The target was a bacterial methylene-tetrahydrofolate reductase C-terminal-like domain-containing protein.

Target sequence: MIVAERKPLEQIEGMIEGMQKILVAGCGTCVAVCMAGGEKEVEILAAQLRMRAKLKGIQRTVDEITVTRQCDREYLDQLAKYVGQYDAVVSTACGAGVQFLAERYDDKIVLPALNTLFIGVAEGPGQWSQRCMACEDCILDQTGGICPMTICAKNLLNGPCGGTNHGKCEVGDDRDCAWTLIYRKLEKLGRLDYMRKIQPPKDYSVMTKPGRYSHEAYEEAEKKEDKE

Starting sequence of the minibinder: NPLVELAREMYKYKGGDDDFMMNMSEDEMIDIYEEFVEENGLSEDEADKLFLQFLDFMFDYYFYSEKFGLNFEEVIKRL

Computed backbone of the complex, before any changes:
């Protein structure tokens, strides 16, 4: 899931200063699962903004709506009959959803309520960890399903640095050595021969440039749109 | 702890119902908060800090009560 956290309430209040009609728009997918921007989190944020406005003597309307996901035009189209009524939309989507909402309704002020953190997993109640960096060259078949890119503090692709201390990383913070974990997992699976394989250098520029991906079928659909 | 005391006032107002946060209107919350500030003689800065803490507690109560099934007493012990 995309993991995100809510901005401080005062920062969000600063974004809407001088505005009277606000729509808080939630996203029911990644940010709902990480408890940052789903329907219930939207209800709480809208209530917080209304109560703060009332105590400050500010006349403000704060309404709420949640769509299944804001990174998809079909779900964003559900907002078409509401958006025109508001001075701004405060979105509780990740950064991709916020941008897509702003693109779809290009005459509206769209404001972010969250900070997008990483691609990750739930470790337990209220705890999430990063597990993927979108490297475009997944090697999890060779590492027993353990990612050296996200778990190794030095991002080493071809084995440990030699700074391992009883399975702990020399970088500190009681951090496990990624390559000790990989070795133990490959040993358990009977696949230790994968430790001898040399990985080519990764193209890290893919993580610093905007990506595009097209399926062959969608290239034909794109040509139809260009007839306009 | 003023936050715990305020939360108890709201809990009592709704008859000791663990769903009190979902069943209390915004106006009821504000009225109880304003009465609490006056009764305890809080300064403007103390009152503002308390209200921001209470708004954060709304999310924490939702999180622990609705998602983990904790009752009111179990939630406030984590404060």
């Amino acid at each position: 899931m995309i993991v995100a956290e809510r901005k401080p309430l005062e920062q969000i209040e600063g974004m809407i200063e001088g505005m009277q009609k606000i729509l808080v728009a939630g996203c029911g997918t990644c940010v709902a699962v990480c408890m940052a921007g789903g329907e219930k989190e939207v209800e709480i944020l809208a209530a917080q903004l209304r109560m703060r406005a009332k105590l400050k003597g500010i006349q403000r309307t704060v309404d709420e709506i949640t769509v299944t996901r804001q990174c998809d035009r079909e779900y964003l189209d559900q907002l078409a009959k509401y958006v025109g009524q508001y001075d701004a939309v405060v979105s509780t989507a990740c950064g991709a959803g916020v941008q897509f909402l702003a693109e779809r309704y290009d005459d509206k002020i769209v404001l972010p309520a969250l900070n997008t953190l990483f691609i990750g997993v739930a470790e337990g109640p209220g705890q999430w960890s990063q597990r993927c960096m979108a490297c475009e060259d997944c090697i999890l078949d060779q590492t027993g399903g353990i990612c050296p890119m996200t778990i190794c503090a030095k991002n080493l692709l071809n084995g440990p640095c030699g700074g391992t201390n009883h399975g702990k990383c020399e970088v500190g913070d009681d951090r496990d050595c990624a390559w000790t974990l990989i070795y133990r997992k490959l040993e358990k699976l009977g696949r230790l021969d994968y430790m001898r394989k040399i990985q080519p250098p990764k193209d890290y520029s893919v993580m610093t440039k905007p990506g595009r991906y097209s399926h062959e079928a969608y290239e034909e659909a794109e040509k139809k749109e260009d007839k306009e | 702890n003023p936050l715990v005391e305020l939360a108890r006032e709201m809990y009592k107002y709704k008859g000791g119902d663990d769903d009190f946060m979902m069943n209390m209107s915004e106006d009821e919350m504000i009225d109880i908060y304003e009465e609490f500030v006056e009764e305890n003689g809080l300064s403007e800065d103390e009152a503002d800090k308390l209200f921001l803490q209470f708004l954060d507690f709304m999310f924490d109560y939702y999180f622990y009560s609705e998602k983990f099934g904790l009752n009111f007493e179990e939630v406030i012990k984590r404060l």

All structures and changes in binding described here were computed predictions, and none was measured in the laboratory.

## Design 1: L52D

The first substitution, L52D, fell in the binder's third helix, where Leu52 had rested against two charged target residues, Glu10 and Arg52. In the L52D variant, the binder's predicted hold on the target was stronger.

The new aspartate formed a salt bridge with the target's Arg52, and the binder's nearby Leu55 gained a contact with the target's Met51. Leucine can touch the hydrocarbon stem of an arginine but offers nothing to its charged tip, so a carboxylate was probably the better partner. This design became the incumbent, the one on which further substitutions were made.

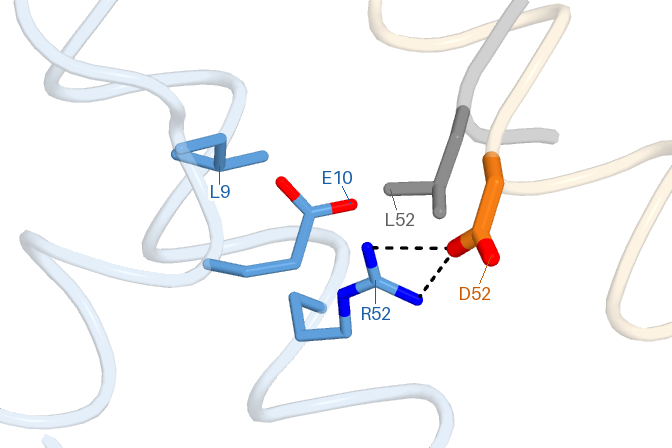
The L52D site with the target's Leu9, Glu10 and Arg52, showing the old side chain in gray, the new one in orange and target residues in blue. In every panel, a dashed line is a polar contact in that particular model; a bond that most other predictions lack is treated as absent in the text.

## Design 2: E26R and K67Q

This design combined E26R in the second helix with K67Q in the third. The binder's Glu26 had lain against the target's Ala47, Arg50 and Met51, forming a salt bridge with Arg50, while its Lys67 had touched the target's Met35. Under the two substitutions, predicted binding was far worse.

Arg26 kept only the contact with Met51, whereas Gln67 reached the target's Met35, Pro125 and Gly126. Elsewhere, the binder's Met22 met the target's Glu43, and its Glu66 paired with the target's Lys40. Replacing a salt bridge with two neighboring positive charges was the likelier cause of the loss, although the paired substitutions could not be judged separately. The incumbent was retained.

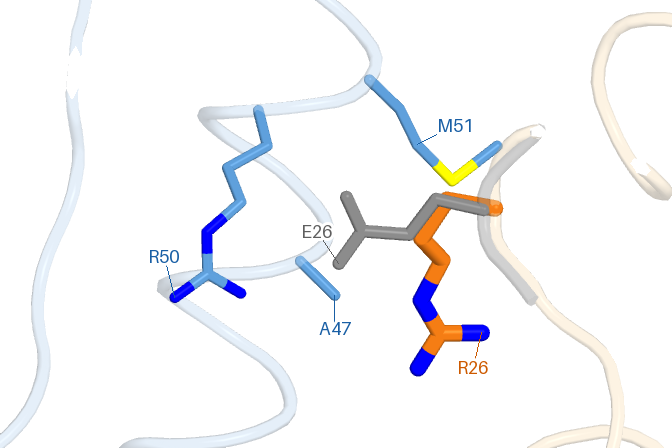
The E26R substitution with the target's Ala47, Arg50 and Met51.

## Design 3: E26S and Y33T

Both E26S and Y33T lay in the binder's second helix. Glu26 had supplied the salt bridge to the target's Arg50, and Tyr33 had leaned on the target's Leu55. The computed interaction was likely far poorer than the incumbent's.

Ser26 only grazed the target's Ala47, Arg50 and Met51, and Thr33 made no lasting contact. Both side chains were apparently too short to reach their predecessors' partners effectively. New contacts from the binder's Met22 and Met58 to the target's Glu43 and Gln48, respectively, did not compensate. Neither substitution was kept, and each one's share of the loss remained unknown.

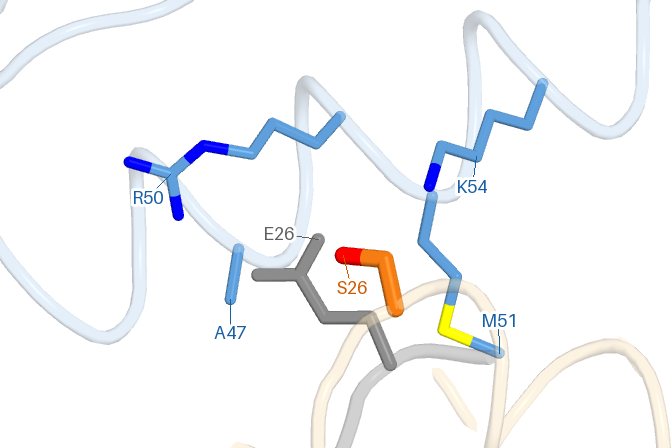
The E26S substitution with the target's Ala47, Arg50, Met51 and Lys54.

## Design 4: E26G

On its own, E26G removed the binder side chain that had touched the target's Ala47, Arg50 and Met51. Predicted binding suffered.

Gly26 scarcely reached Met51 and lost the salt bridge, although the binder's Met22 and Asp27 gained packing against the target's Glu43 and Lys54, respectively. As a single substitution, this gave direct evidence that Glu26 mattered, probably through both its charge and its reach. Glycine also tends to destabilize helices, which may have contributed. The incumbent stood.

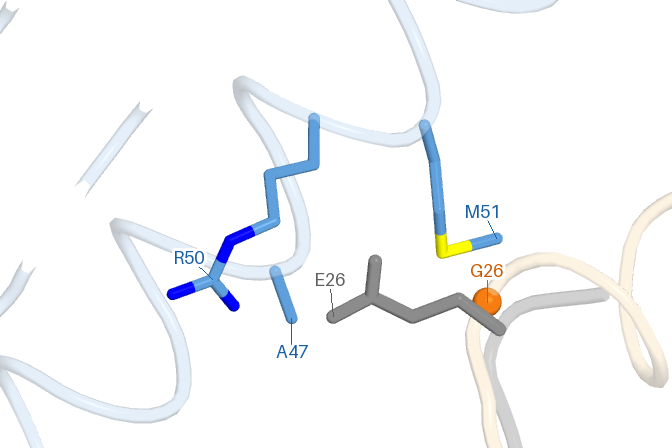
The E26G substitution with the target's Ala47, Arg50 and Met51.

## Design 5: K67L

The substitution K67L replaced the binder lysine that had lain against Met35, in a loop of the target. With leucine in place, the binder was predicted to bind more tightly.

Leu67 touched the same methionine, and the binder's Phe59 gained a contact with the target's Glu41. Methionine is nonpolar, so leucine plausibly offered it a suitable surface without bringing a charge along. K67L joined L52D in the incumbent.

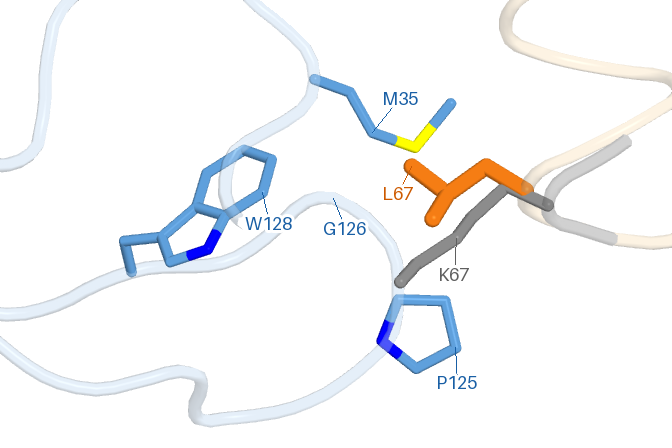
The K67L substitution with the target's Met35, Pro125, Gly126 and Trp128.

## Design 6: M29F

In the binder's second helix, M29F exchanged a methionine that had packed against the target's Met51 for an aromatic residue. The variant's modelled grip on the target was weaker.

Phe29 still touched Met51, and the binder's Leu55 gained packing against the target's Gln48, so the contacts did not explain the decline. Several binder side chains clustered around Met51, and a flexible methionine may have fitted among them more easily than a rigid ring. Met29 was retained.

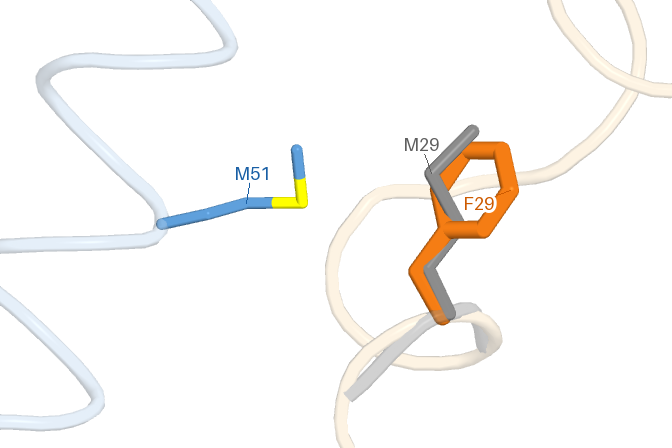
The M29F substitution with the target's Met51.

## Design 7: D52Q

With D52Q, a longer, neutral amide replaced the binder aspartate that had formed a salt bridge with the target's Arg52. Under this substitution, binding was expected to be worse.

Gln52 merely brushed the target's Glu10 and Arg52. Glutamine can accept a hydrogen bond from arginine, but it made none here, which suggested that polarity was of little use unless the side chain engaged its partner. The incumbent kept Asp52.

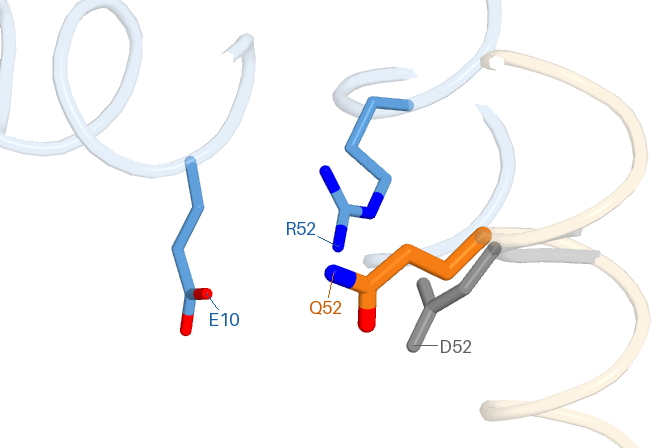
The D52Q substitution with the target's Glu10 and Arg52.

## Design 8: D52S

The substitution D52S put a small hydroxyl side chain in place of the same aspartate, the binder's partner for the target's Arg52. The computed interaction was likely about equal to the incumbent's.

Ser52 formed a hydrogen bond with the arginine, so a negative charge was evidently not essential. Taken together, leucine, aspartate, glutamine and serine suggested that this position favored a short polar side chain able to bond directly to the target's Arg52. Serine offered no clear gain and was not carried forward.

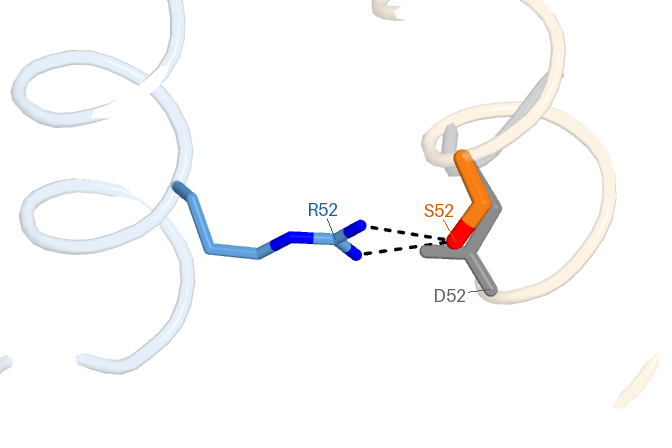
The D52S substitution with the target's Arg52.

## Design 9: E26L and D56T

This design paired E26L with D56T. The binder's Glu26 had been bridged to the target's Arg50, while Asp56, in the third helix, had sat near the like-charged Glu10 of the target. Predicted binding suffered greatly.

Leu26 packed against the target's Arg50, Met51 and Lys54 but could form no salt bridge, and Thr56 made only glancing contact with the target's Gln48. The binder's Met22 again met the target's Glu43, while its Phe59 lost contact with the target's Glu41. The effect of D56T was not isolated, but every design lacking Glu26 had fared poorly, suggesting that packing could not replace the carboxylate. Both substitutions were discarded.

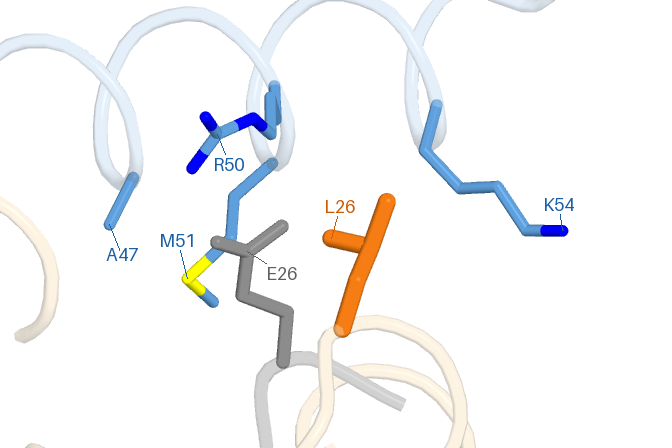
The E26L substitution with the target's Ala47, Arg50, Met51 and Lys54.

## Design 10: F68L

At the end of the binder's third helix, F68L replaced a phenylalanine that had rested on the target's Pro125. With this substitution, the binder was predicted to bind about as before.

Leu68 preserved the contact with the proline. A nonpolar side chain seemed sufficient at this loop, with no evident need for an aromatic ring. The incumbent kept Phe68.

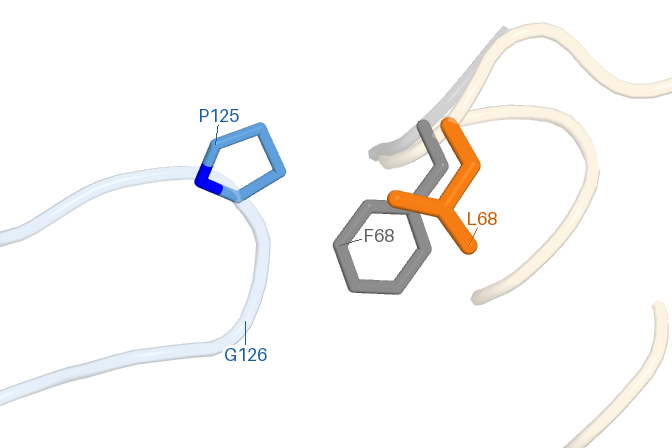
The F68L substitution with the target's Pro125 and Gly126.

## Design 11: F59T and F63K

Two aromatic residues in the binder's third helix were replaced by F59T and F63K. Phe59 had touched the target's Glu41 and Ile44, and Phe63 its Met35 and Trp128. In this variant, the binder's predicted hold on the target was stronger.

Thr59 formed a hydrogen bond with the target's Gln48, while Lys63 hardly reached Met35. The binder's Leu55 gained packing against the target's Gln48, its Leu67 reached the target's Gly126, and its Asp56 no longer sat close to the target's Glu10. Removing two bulky rings may have let the helix settle more favorably, but neither substitution could be credited alone. Both entered the incumbent.

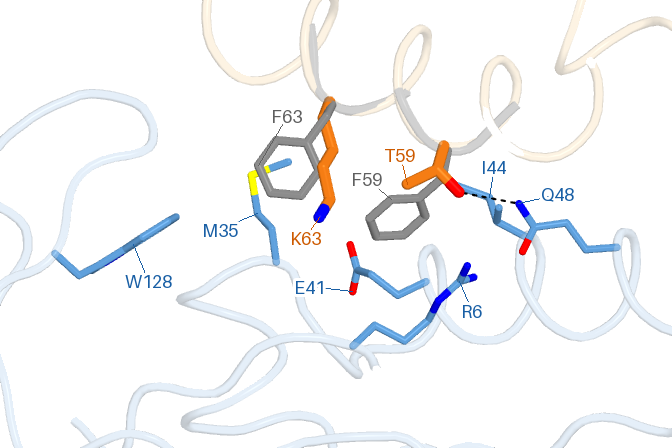
The F59T and F63K substitutions with the target's Arg6, Met35, Glu41, Ile44, Gln48 and Trp128.

## Design 12: F51Y and F54L

The substitutions F51Y and F54L altered another pair of phenylalanines in the third helix. The binder's Phe51 had packed against the target's Met51 and Leu55, and its Phe54 against Met51. Under this pair, modelled binding was worse.

Tyr51 kept both contacts and added a hydrogen bond to the backbone of the target's Met51, but Leu54 had little contact with that residue. The binder's Tyr33 lost the target's Leu55, and the binder's own Leu55 lost its packing against the target's Gln48. Looser packing probably outweighed the new bond, though this design alone could not show which substitution was responsible. The incumbent stood.

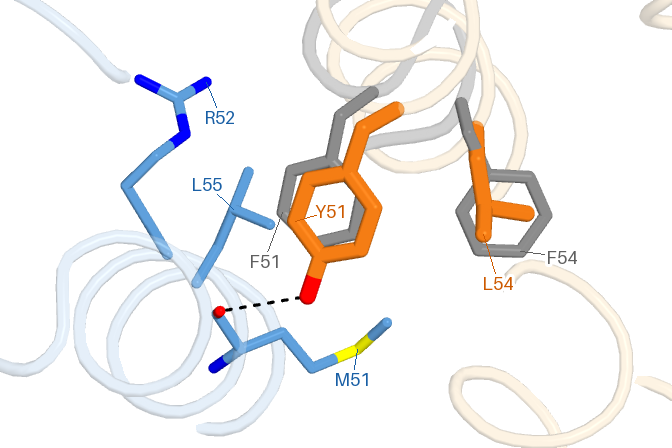
The F51Y and F54L substitutions with the target's Met51, Arg52 and Leu55.

## Design 13: L70E

In a binder loop, L70E introduced a negative charge in place of a leucine that had made no persistent contact with the target. Predicted binding was essentially unaffected.

Glu70 likewise stayed clear of the target, which probably explained why so large a chemical change mattered so little. It was not carried forward.

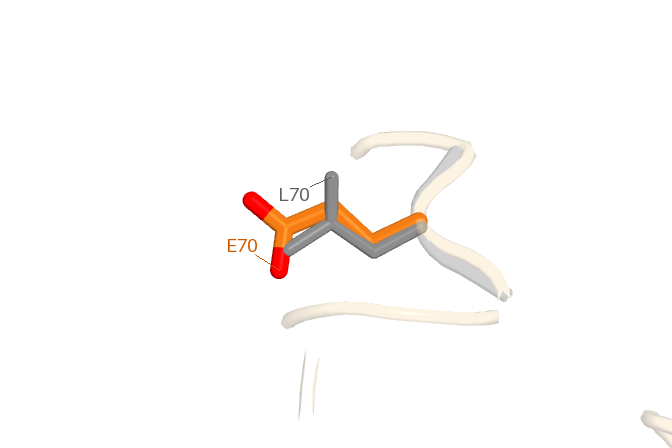
The L70E substitution, with no target residue near enough to be drawn.

## Design 14: K63M

The substitution K63M removed the charge from a binder residue that had only skimmed the target's Met35. Binding was computed to be about the same as the incumbent's.

Met63 packed against Met35, yet the added contact brought no clear benefit. This suggested that the gain in design 11 had not depended on a positive charge at position 63. The incumbent kept Lys63.

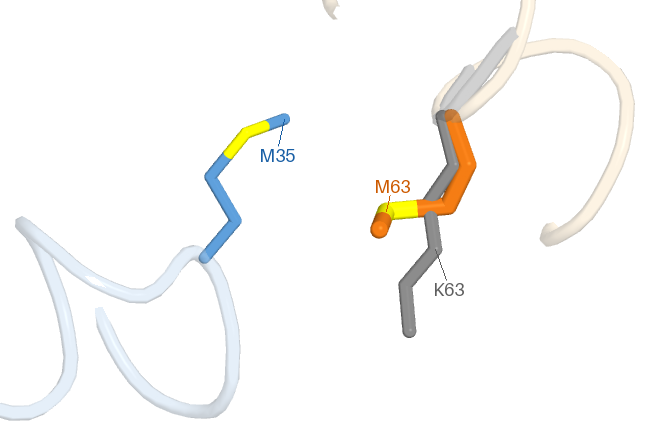
The K63M substitution with the target's Met35.

## Design 15: F51Y

Here F51Y was made alone, adding a hydroxyl to the binder ring that had lain against the target's Met51 and Leu55. The binder was predicted to bind more loosely.

Tyr51 again kept those contacts and bonded to the backbone of the target's Met51, and the binder's Leu55 again lost its packing against the target's Gln48. F51Y was therefore enough to cause a decline without F54L. The hydrogen bond may not have repaid the cost of burying a hydroxyl and disturbing nearby packing. Phe51 was retained.

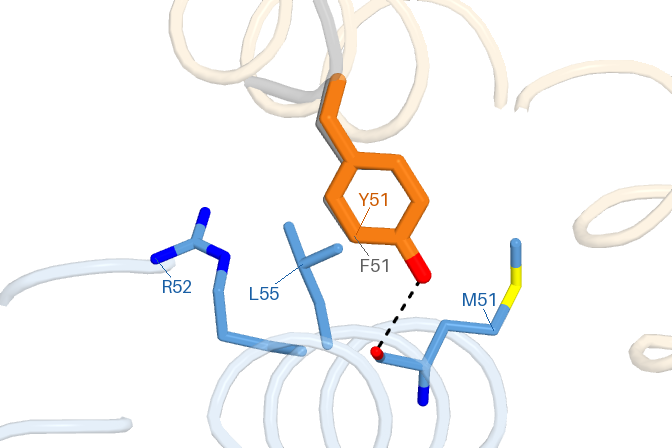
The F51Y substitution with the target's Met51, Arg52 and Leu55.

## The final design and the target's preferences

The best design overall was design 11, which carried L52D, F59T, F63K and K67L. Its interface was modelled with confidence, and it was predicted to bind far better than the starting design.

Final sequence: NPLVELAREMYKYKGGDDDFMMNMSEDEMIDIYEEFVEENGLSEDEADKLFDQFLDFMTDYYKYSELFGLNFEEVIKRL

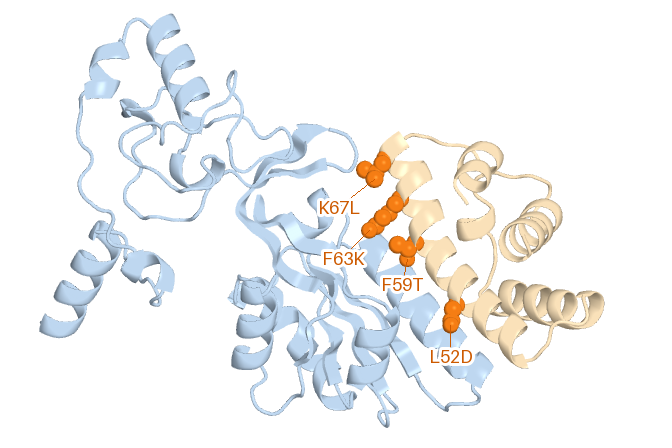
The final complex, with the target in pale blue, the binder in pale orange and the side chains that differ from the start as orange spheres.

The predictions favored a nonpolar cluster around the target's Met51 and Leu55, supplied by the binder's Met29, Ile30, Tyr33, Phe51, Phe54, Leu55 and Met58. Around it, they favored partners for the target's basic residues: glutamate at binder position 26 for Arg50, and a short aspartate or serine at position 52 for Arg52. The binder's Asp27 also paired with the target's Lys54, although that position was never varied.

Farther along the third helix, the favored combination was threonine at position 59, bonded to the target's Gln48, and lysine or methionine at 63. The binder's Tyr62, also never varied, packed against the target's Met35, Lys40 and Ile44 and bonded to its Glu41. The target's loops at Met35 and Pro125 were best met by leucine at position 67 and either phenylalanine or leucine at 68.

The predictions argued against losing Glu26, placing leucine or glutamine at position 52, or restoring both phenylalanines at 59 and 63. They also disfavored crowding the target's Met51 with a ring at binder position 29 or a hydroxyl at 51, even when the latter added a hydrogen bond.